# Antibody recognition of an Enterococcus DUF2187 protein

The target is a DUF2187 domain-containing protein from Enterococcus, and the sequence used here may represent one domain of it.

Target sequence: MKKEIILGQKYEVKPERFHRNMVGTAEKITNGGIIFRVESCELCDRETADAHNREITADYADVKQMVGETYFFS

The binder is an antibody Fv, made of the variable domains of a heavy chain (HC) and a light chain (LC).

Starting design: VH: QITLKESGPTLVKPTQTLTLTCTFSGFSLSEIKVGVSWIRQPPGKALEWLALIFKADFKRNNPSLKSRLTVTKDTSKNQVVLTMTNMDPVDTATYYCARFDQTTLTLYWGQGTLVTVSS VL: DIQMTQSPSSLSTSVGDRVTITCRASQGINNDVAWYQQKPGKAPKLLIYEASKLQSGVASRFSGSGSGTDFTFTISSLQPEDVATYFCQQAKFGKITFGQGTKLEIK

Modelled complex:
């Protein structure tokens, strides 16, 4: 069963293209998945995030949990 | 067929609290990708977004009105309630509720209700 | 927050004329703009979504274009029933803002 994704909320997400989890803000829900604005990510994923203008698409299964604004510091 | 109808008082005195109910059919807030929004329009003026609420009890409020607004829902009754405190004559407007589609980012509007704030 | 700046604020033209209305977003919103028609005393009606997609049941003389920050709404040949106020809307991150509206009248 698909999770409810709320536009403008922050989520912990593990996108297929990333090595680690990231924090992203849900920007748009599409048939191909959810587009997230990358708010923070591990150093190993920074170059990938920048190459995609800090927008990454993830599947519903890649969304781990909703997070608050102070949940992750990086 | 989707319908939304706003109900509540049409005349409110300054300082009073406004409570409006949106009753809708043809969709449910138990669905994902759907929200209900409140929007107002002062006579002859631009539309102003007030609030948006989803299946989860998360909401988005217009920051300029945040302290005055409360939005709640009763999913089993297909209702959303707007409460706005400390009403003032500048708050005189037609108040709309609308179905928000998170996929297309579009609104489907109710008929609206005029609320006049006057002593 | 993303502001929508709509132009012109009013327009008076003749039946059969081409009408063009523009909106500029203060930040990029891809193609996520909607256009509404509001006749006096009535609720707004969706005409165009995702910048260029015509809503079902809407006449083909209405169209939209643009992406990023600059968007255009067009009526190819103005009809008497098109007298209304038109406005654009964005909703990025679930925060909704509207253009101030364009009041369209017939000379």

Numbering runs sequentially along each chain, and binder residues carry the prefix HC or LC. The site on the target comprises an N-terminal loop from Lys2 to Leu7, the strand residues Gly8, Gln9, Thr25 to Ile29 and Met66, the helical Tyr60, and a tail from Phe72 to Ser74. All structures and binding effects described here are computed, not measured. Each mutant is made from the running best and compared with it.

## HC Arg60→His and HC Thr103→Ile

These swaps fall in CDR-H2 and CDR-H3, respectively. The starting design cannot be placed reliably on the target, so the old residues have no assignable contacts. The mutant ranks better and becomes the running best. HC His60 hydrogen-bonds to the backbone of target Leu7, while HC Ile103 rests against target Ile29. Either the compact polar ring or the added hydrophobic surface could help, but their effects cannot be separated.

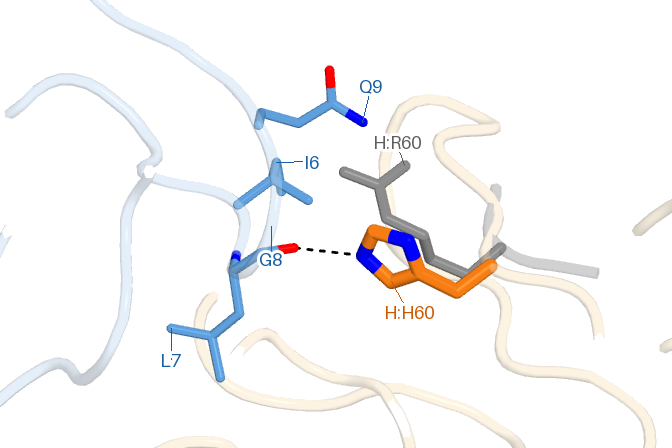
HC Arg60→His beside target Ile6 to Gln9, with the old side chain in gray, the new one in orange and target residues in blue. Only one of the repeated predictions is pictured each time, with dashes for its possible hydrogen bonds; the text counts only contacts that most of the models share.

## LC Phe93→Leu

In CDR-L3, LC Phe93 forms a main-chain hydrogen bond with target Gly8 and lies across target Thr25, Ala26, Glu27 and Arg37. Predicted affinity increases with leucine, and the swap is kept. LC Leu93 packs against target Gly8 and Glu27. Meanwhile, LC Asp32 stops packing against target Lys28, and LC Lys92 loses its packing and salt bridge with target Glu27. A smaller, more flexible side chain may fit these strands more easily, although the contacts alone do not explain the gain.

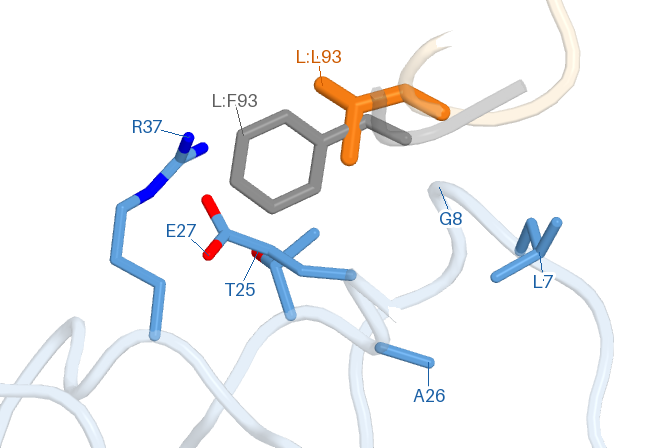
LC Phe93→Leu with target Leu7, Gly8, Thr25 to Glu27 and Arg37.

## LC Gly94→Phe

The adjacent LC Gly94 only grazes target Leu7. Phenylalanine is strongly disfavored by the calculation, so glycine stays. The mutant has no dependable placement on the target. There may be no room for a ring here, or CDR-L3 may need a backbone conformation that glycine adopts most readily.

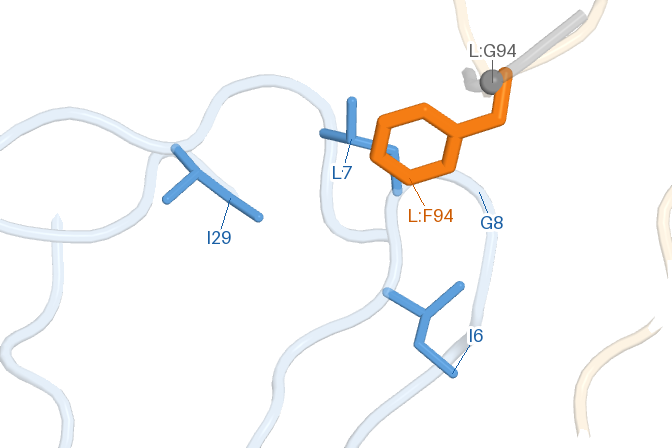
LC Gly94→Phe superimposed on the earlier design's pose, with target Ile6, Leu7, Gly8 and Ile29.

## HC Phe54→Ile

HC Phe54, in CDR-H2, sits against target Ile6. The swap to isoleucine is predicted to be highly deleterious and is dropped. No well-defined complex emerges for this mutant. Since both residues are nonpolar, shape probably matters: a flat aromatic face offers reach and packing surface that a short, branched chain lacks.

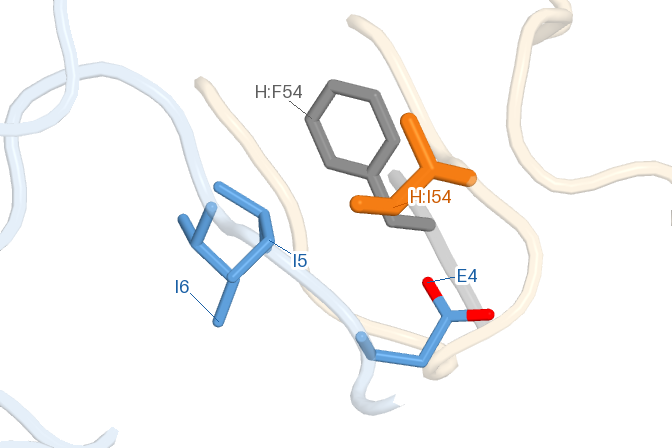
HC Phe54→Ile next to target Glu4, Ile5 and Ile6.

## HC Lys33→Asn

HC Lys33 lies in CDR-H1 and has no persistent contact with the target. With asparagine, predicted affinity increases greatly, making this the running best. HC Asn33 hydrogen-bonds to target Tyr60, and the antibody shifts on the site. The short, neutral amide seems well suited to the tyrosine, though removing a charge and resettling the interface may also contribute.

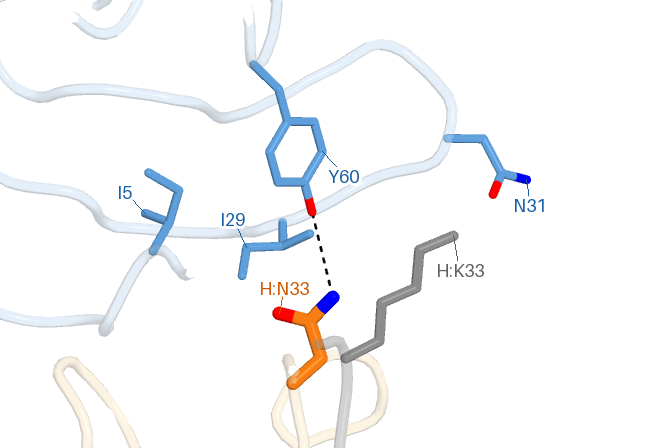
HC Lys33→Asn with target Ile5, Ile29, Asn31 and Tyr60.

## LC Leu93→Gly

This swap removes the CDR-L3 side chain that covers target Gly8 and Glu27. The mutant ranks worse, and leucine is retained. LC Gly93 merely brushes target Leu7 and Gly8, while LC Lys92 now lies near the similarly charged target Arg37. Lost packing and electrostatic repulsion are both plausible costs.

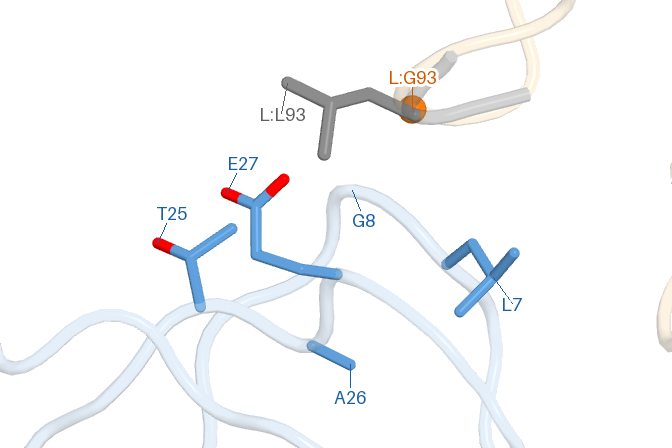
LC Leu93→Gly with target Leu7, Gly8 and Thr25 to Glu27.

## HC Asn61→Val

In CDR-H2, HC Asn61 shares a backbone-to-backbone hydrogen bond with target Ser74. Valine is predicted to be neutral and is not adopted. HC Val61 has no lasting contact with the target, which suggests that the bond to the terminal serine is worth little.

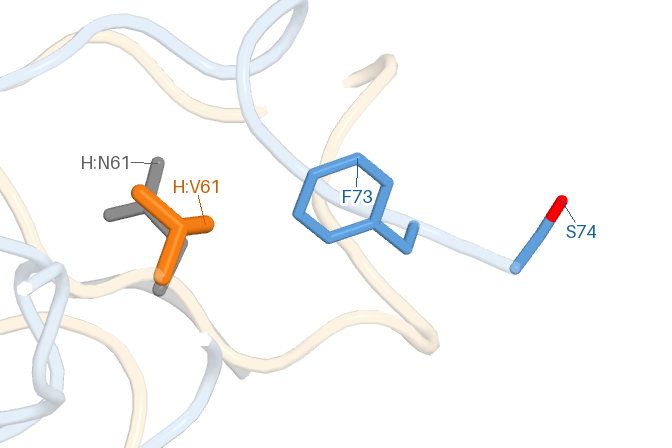
HC Asn61→Val near target Phe73 and Ser74.

## HC Lys55→Tyr

HC Lys55, also in CDR-H2, lies along target Glu4 and hydrogen-bonds to it through the binder's main chain. Tyrosine is expected to reduce affinity, so lysine remains. HC Tyr55 preserves the hydrogen bond but loses the packing. A flexible, positively charged side chain is probably a better neighbor for the glutamate than a rigid, neutral ring.

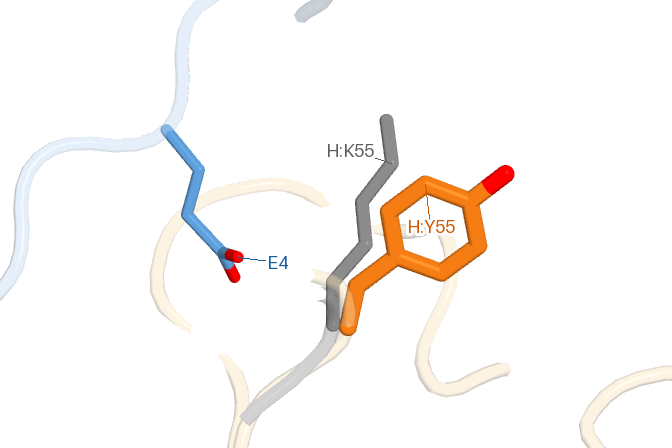
HC Lys55→Tyr beside target Glu4.

## HC Ile32→Lys

HC Ile32 of CDR-H1 nestles against target Lys2 and Glu4. Predicted affinity decreases sharply with lysine, and the swap is discarded. HC Lys32 lies against target Tyr60 instead, and HC Lys55 loses its packing with target Glu4. Charged residues have nonpolar stems, and isoleucine may hold this loop by covering them. A lysine could also be repelled by target Lys2.

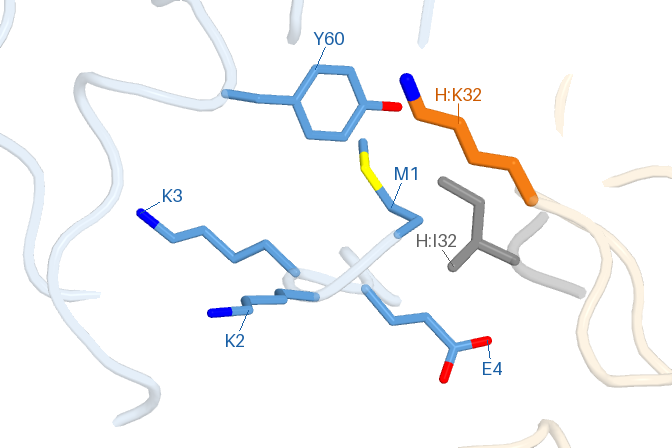
HC Ile32→Lys with target Met1 to Glu4 and Tyr60.

## HC Asn61→Asp

Aspartate keeps the shape of HC Asn61, the main-chain partner of target Ser74, but adds a negative charge. The ranking is essentially unchanged, and the running best stands. HC Asp61 does not engage the target consistently, so neither the charge nor the lost bond appears to matter much.

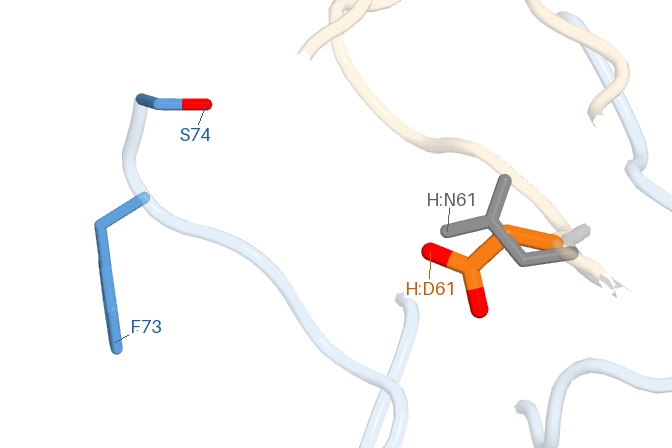
HC Asn61→Asp near target Phe73 and Ser74.

## LC Leu93→Val

Valine shortens the side chain with which LC Leu93 meets target Gly8 and Glu27. This mutant ranks far worse and is set aside. LC Val93 still touches target Gly8 but no longer packs against Glu27. Lost reach cannot be the whole explanation, because glycine is shorter still and costs less. Branching at the β-carbon may additionally strain the loop.

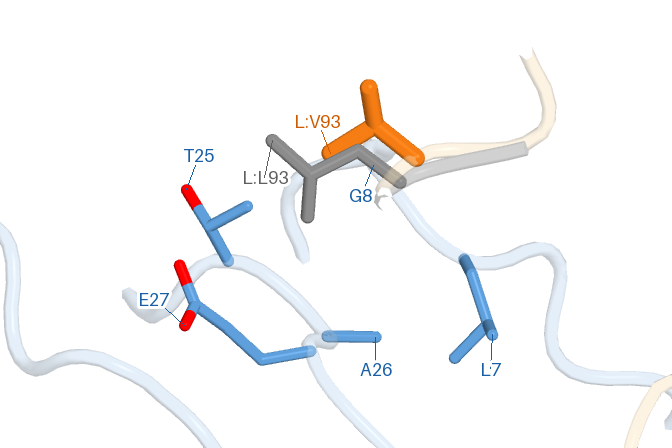
LC Leu93→Val with target Leu7, Gly8 and Thr25 to Glu27.

## HC Phe58→Trp

From CDR-H2, HC Phe58 contacts the hydrophobic target residues Ile6 and Met66. The calculation shows no clear preference for either ring, and phenylalanine is kept. HC Trp58 maintains contact with target Ile6 while exchanging Met66 for Gln9 and Phe72. The new packing may roughly offset what is lost.

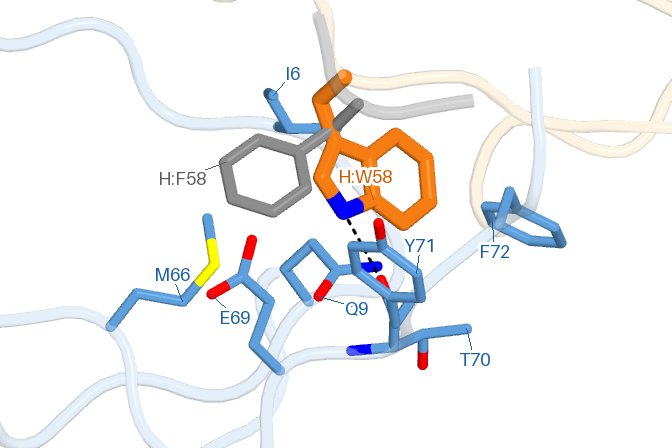
HC Phe58→Trp with target Ile6, Gln9, Met66 and Glu69 to Phe72.

## HC Ile32→Lys and HC Phe58→Asn

Polar residues replace both HC Ile32, which touches target Lys2 and Glu4, and HC Phe58, which touches target Ile6 and Met66. The pair is expected to reduce affinity severely, and neither swap is carried forward. HC Lys32 makes only glancing contact with target Tyr60, HC Asn58 lies against target Ile6 and Gln9, and HC Lys55 loses its backbone hydrogen bond to target Glu4. Because HC Ile32→Lys alone is strongly disfavored, it could account for the result, leaving the effect of HC Asn58 unresolved.

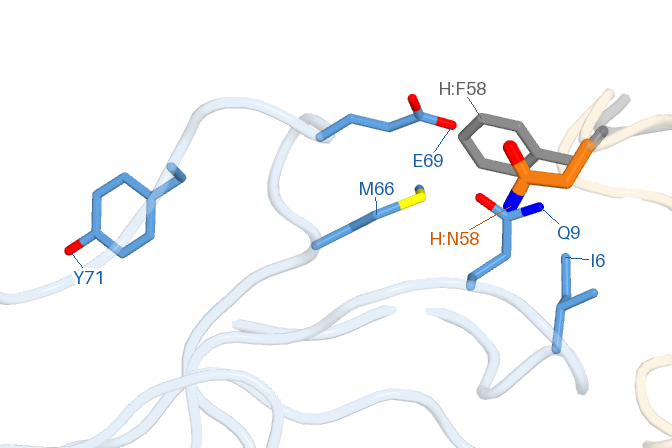
HC Phe58→Asn with target Ile6, Gln9, Met66, Glu69 and Tyr71.

## HC Lys59→Asn

HC Lys59 in CDR-H2 just skims target Phe72. Predicted affinity stays about level with asparagine, and the swap is not taken up. HC Asn59 has no regular partner on the target, as might be expected of a position at the rim of the interface.

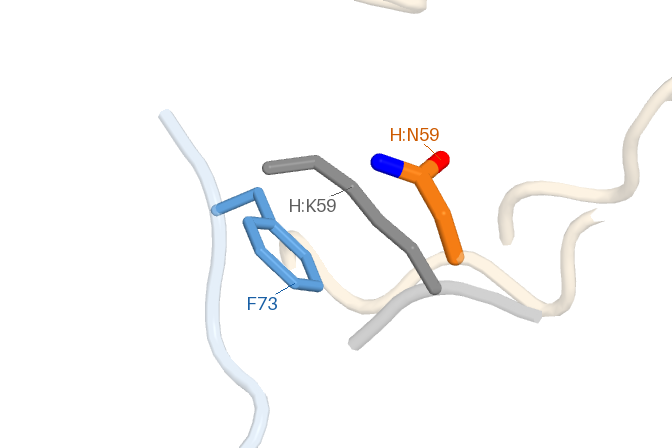
HC Lys59→Asn near target Phe73.

## HC Asn61→Arg

Here a long, cationic residue replaces HC Asn61, whose backbone bonds to that of target Ser74. The mutant ranks about the same as the running best, which is retained. Despite its reach, HC Arg61 finds no stable contact, implying that positive charge offers as little here as negative charge.

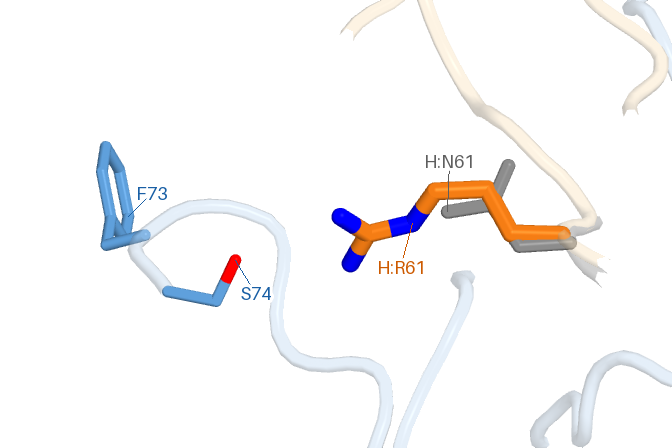
HC Asn61→Arg near target Phe73 and Ser74.

## HC Asn61→Gln

Glutamine extends the side chain of HC Asn61 by a methylene group, next to the main-chain link with target Ser74. The predicted effect is again neutral, and asparagine stays. HC Gln61 has no sustained target contact, reinforcing the view that this link is dispensable.

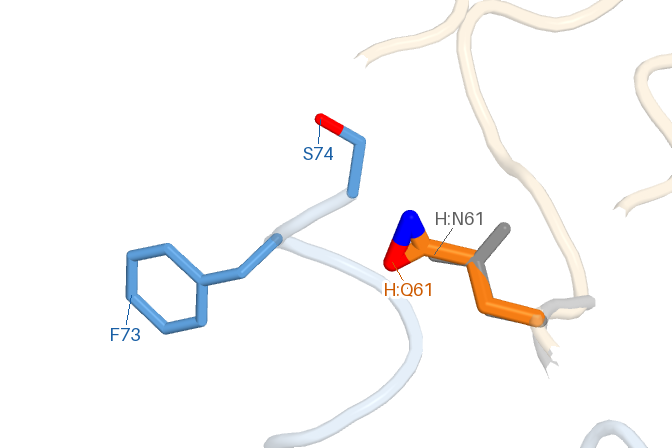
HC Asn61→Gln near target Phe73 and Ser74.

## HC Gln102→Ile

In CDR-H3, HC Gln102 hydrogen-bonds to the backbone of target Ile5 and Leu7 and packs against target Leu7 and Ile29. Isoleucine is heavily disfavored by the calculation and is rejected. HC Ile102 keeps the nonpolar contacts but cannot supply the hydrogen bonds. The antibody moves, losing the packing of HC Phe54 with target Ile6 and of HC Lys55 with target Glu4, as well as the bond from HC His60 to target Leu7. The glutamine amide probably holds the target loop in register for CDR-H2.

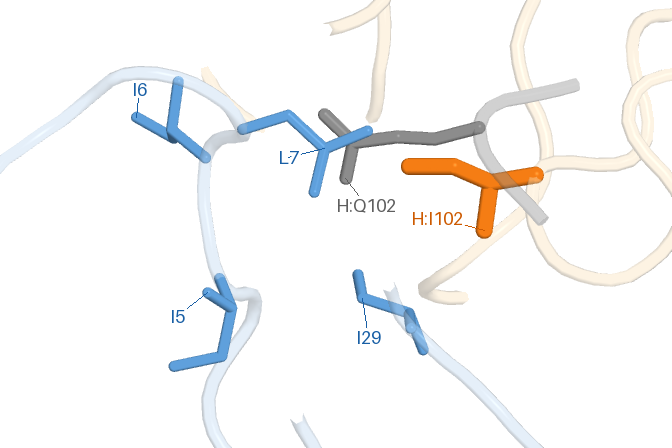
HC Gln102→Ile with target Ile5, Ile6, Leu7 and Ile29.

## The best-ranked design

The overall best carries HC Lys33→Asn, HC Arg60→His, HC Thr103→Ile and LC Phe93→Leu. It ranks far better than the starting design, and its interface is predicted with confidence.

Final design: VH: QITLKESGPTLVKPTQTLTLTCTFSGFSLSEINVGVSWIRQPPGKALEWLALIFKADFKHNNPSLKSRLTVTKDTSKNQVVLTMTNMDPVDTATYYCARFDQITLTLYWGQGTLVTVSS VL: DIQMTQSPSSLSTSVGDRVTITCRASQGINNDVAWYQQKPGKAPKLLIYEASKLQSGVASRFSGSGSGTDFTFTISSLQPEDVATYFCQQAKLGKITFGQGTKLEIK

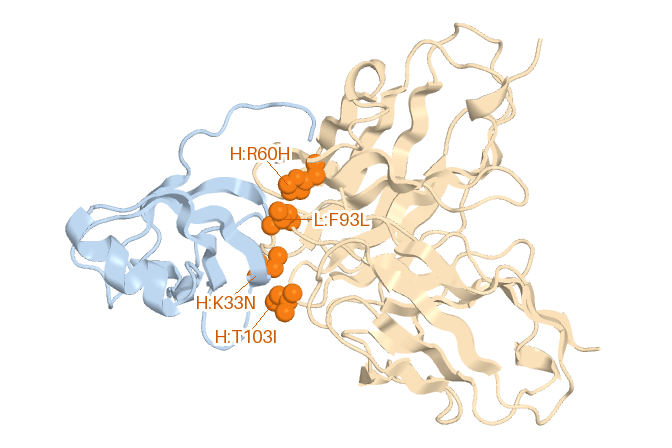
The whole final complex, with the target in pale blue, the binder in pale orange and side chains that differ from the start as orange spheres.

## What the target wants from a binder

The predictions favor a binder that holds the target's N-terminal loop through both hydrogen bonding and close packing. Glutamine at HC 102 and histidine at HC 60 bond to the backbone around target Ile5 and Leu7, although the histidine's benefit is not tested apart from HC Ile103. Target Ile6 is covered by HC Phe54, Phe58 and His60, with the aromatic ring strongly preferred over isoleucine at HC 54 and tryptophan tolerated at HC 58. Near target Lys2 and Glu4, the calculation favors nonpolar isoleucine at HC 32 and lysine at HC 55.

Beyond that loop, the predicted preferences are a short amide at HC 33 for target Tyr60, leucine at LC 93 for target Gly8 and Glu27, and glycine at LC 94. A salt bridge between LC Asp32 and target Lys28 is modelled but not tested directly. HC 59 and HC 61, near the target's tail, tolerate every swap tried without gain.

The predictions argue against bulk at LC 94, a shorter or aromatic residue at LC 93, lysine at HC 32 or HC 33, and tyrosine at HC 55. They also warn against a purely hydrophobic residue at HC 102: even among nonpolar side chains, the target's backbone appears to need a polar partner.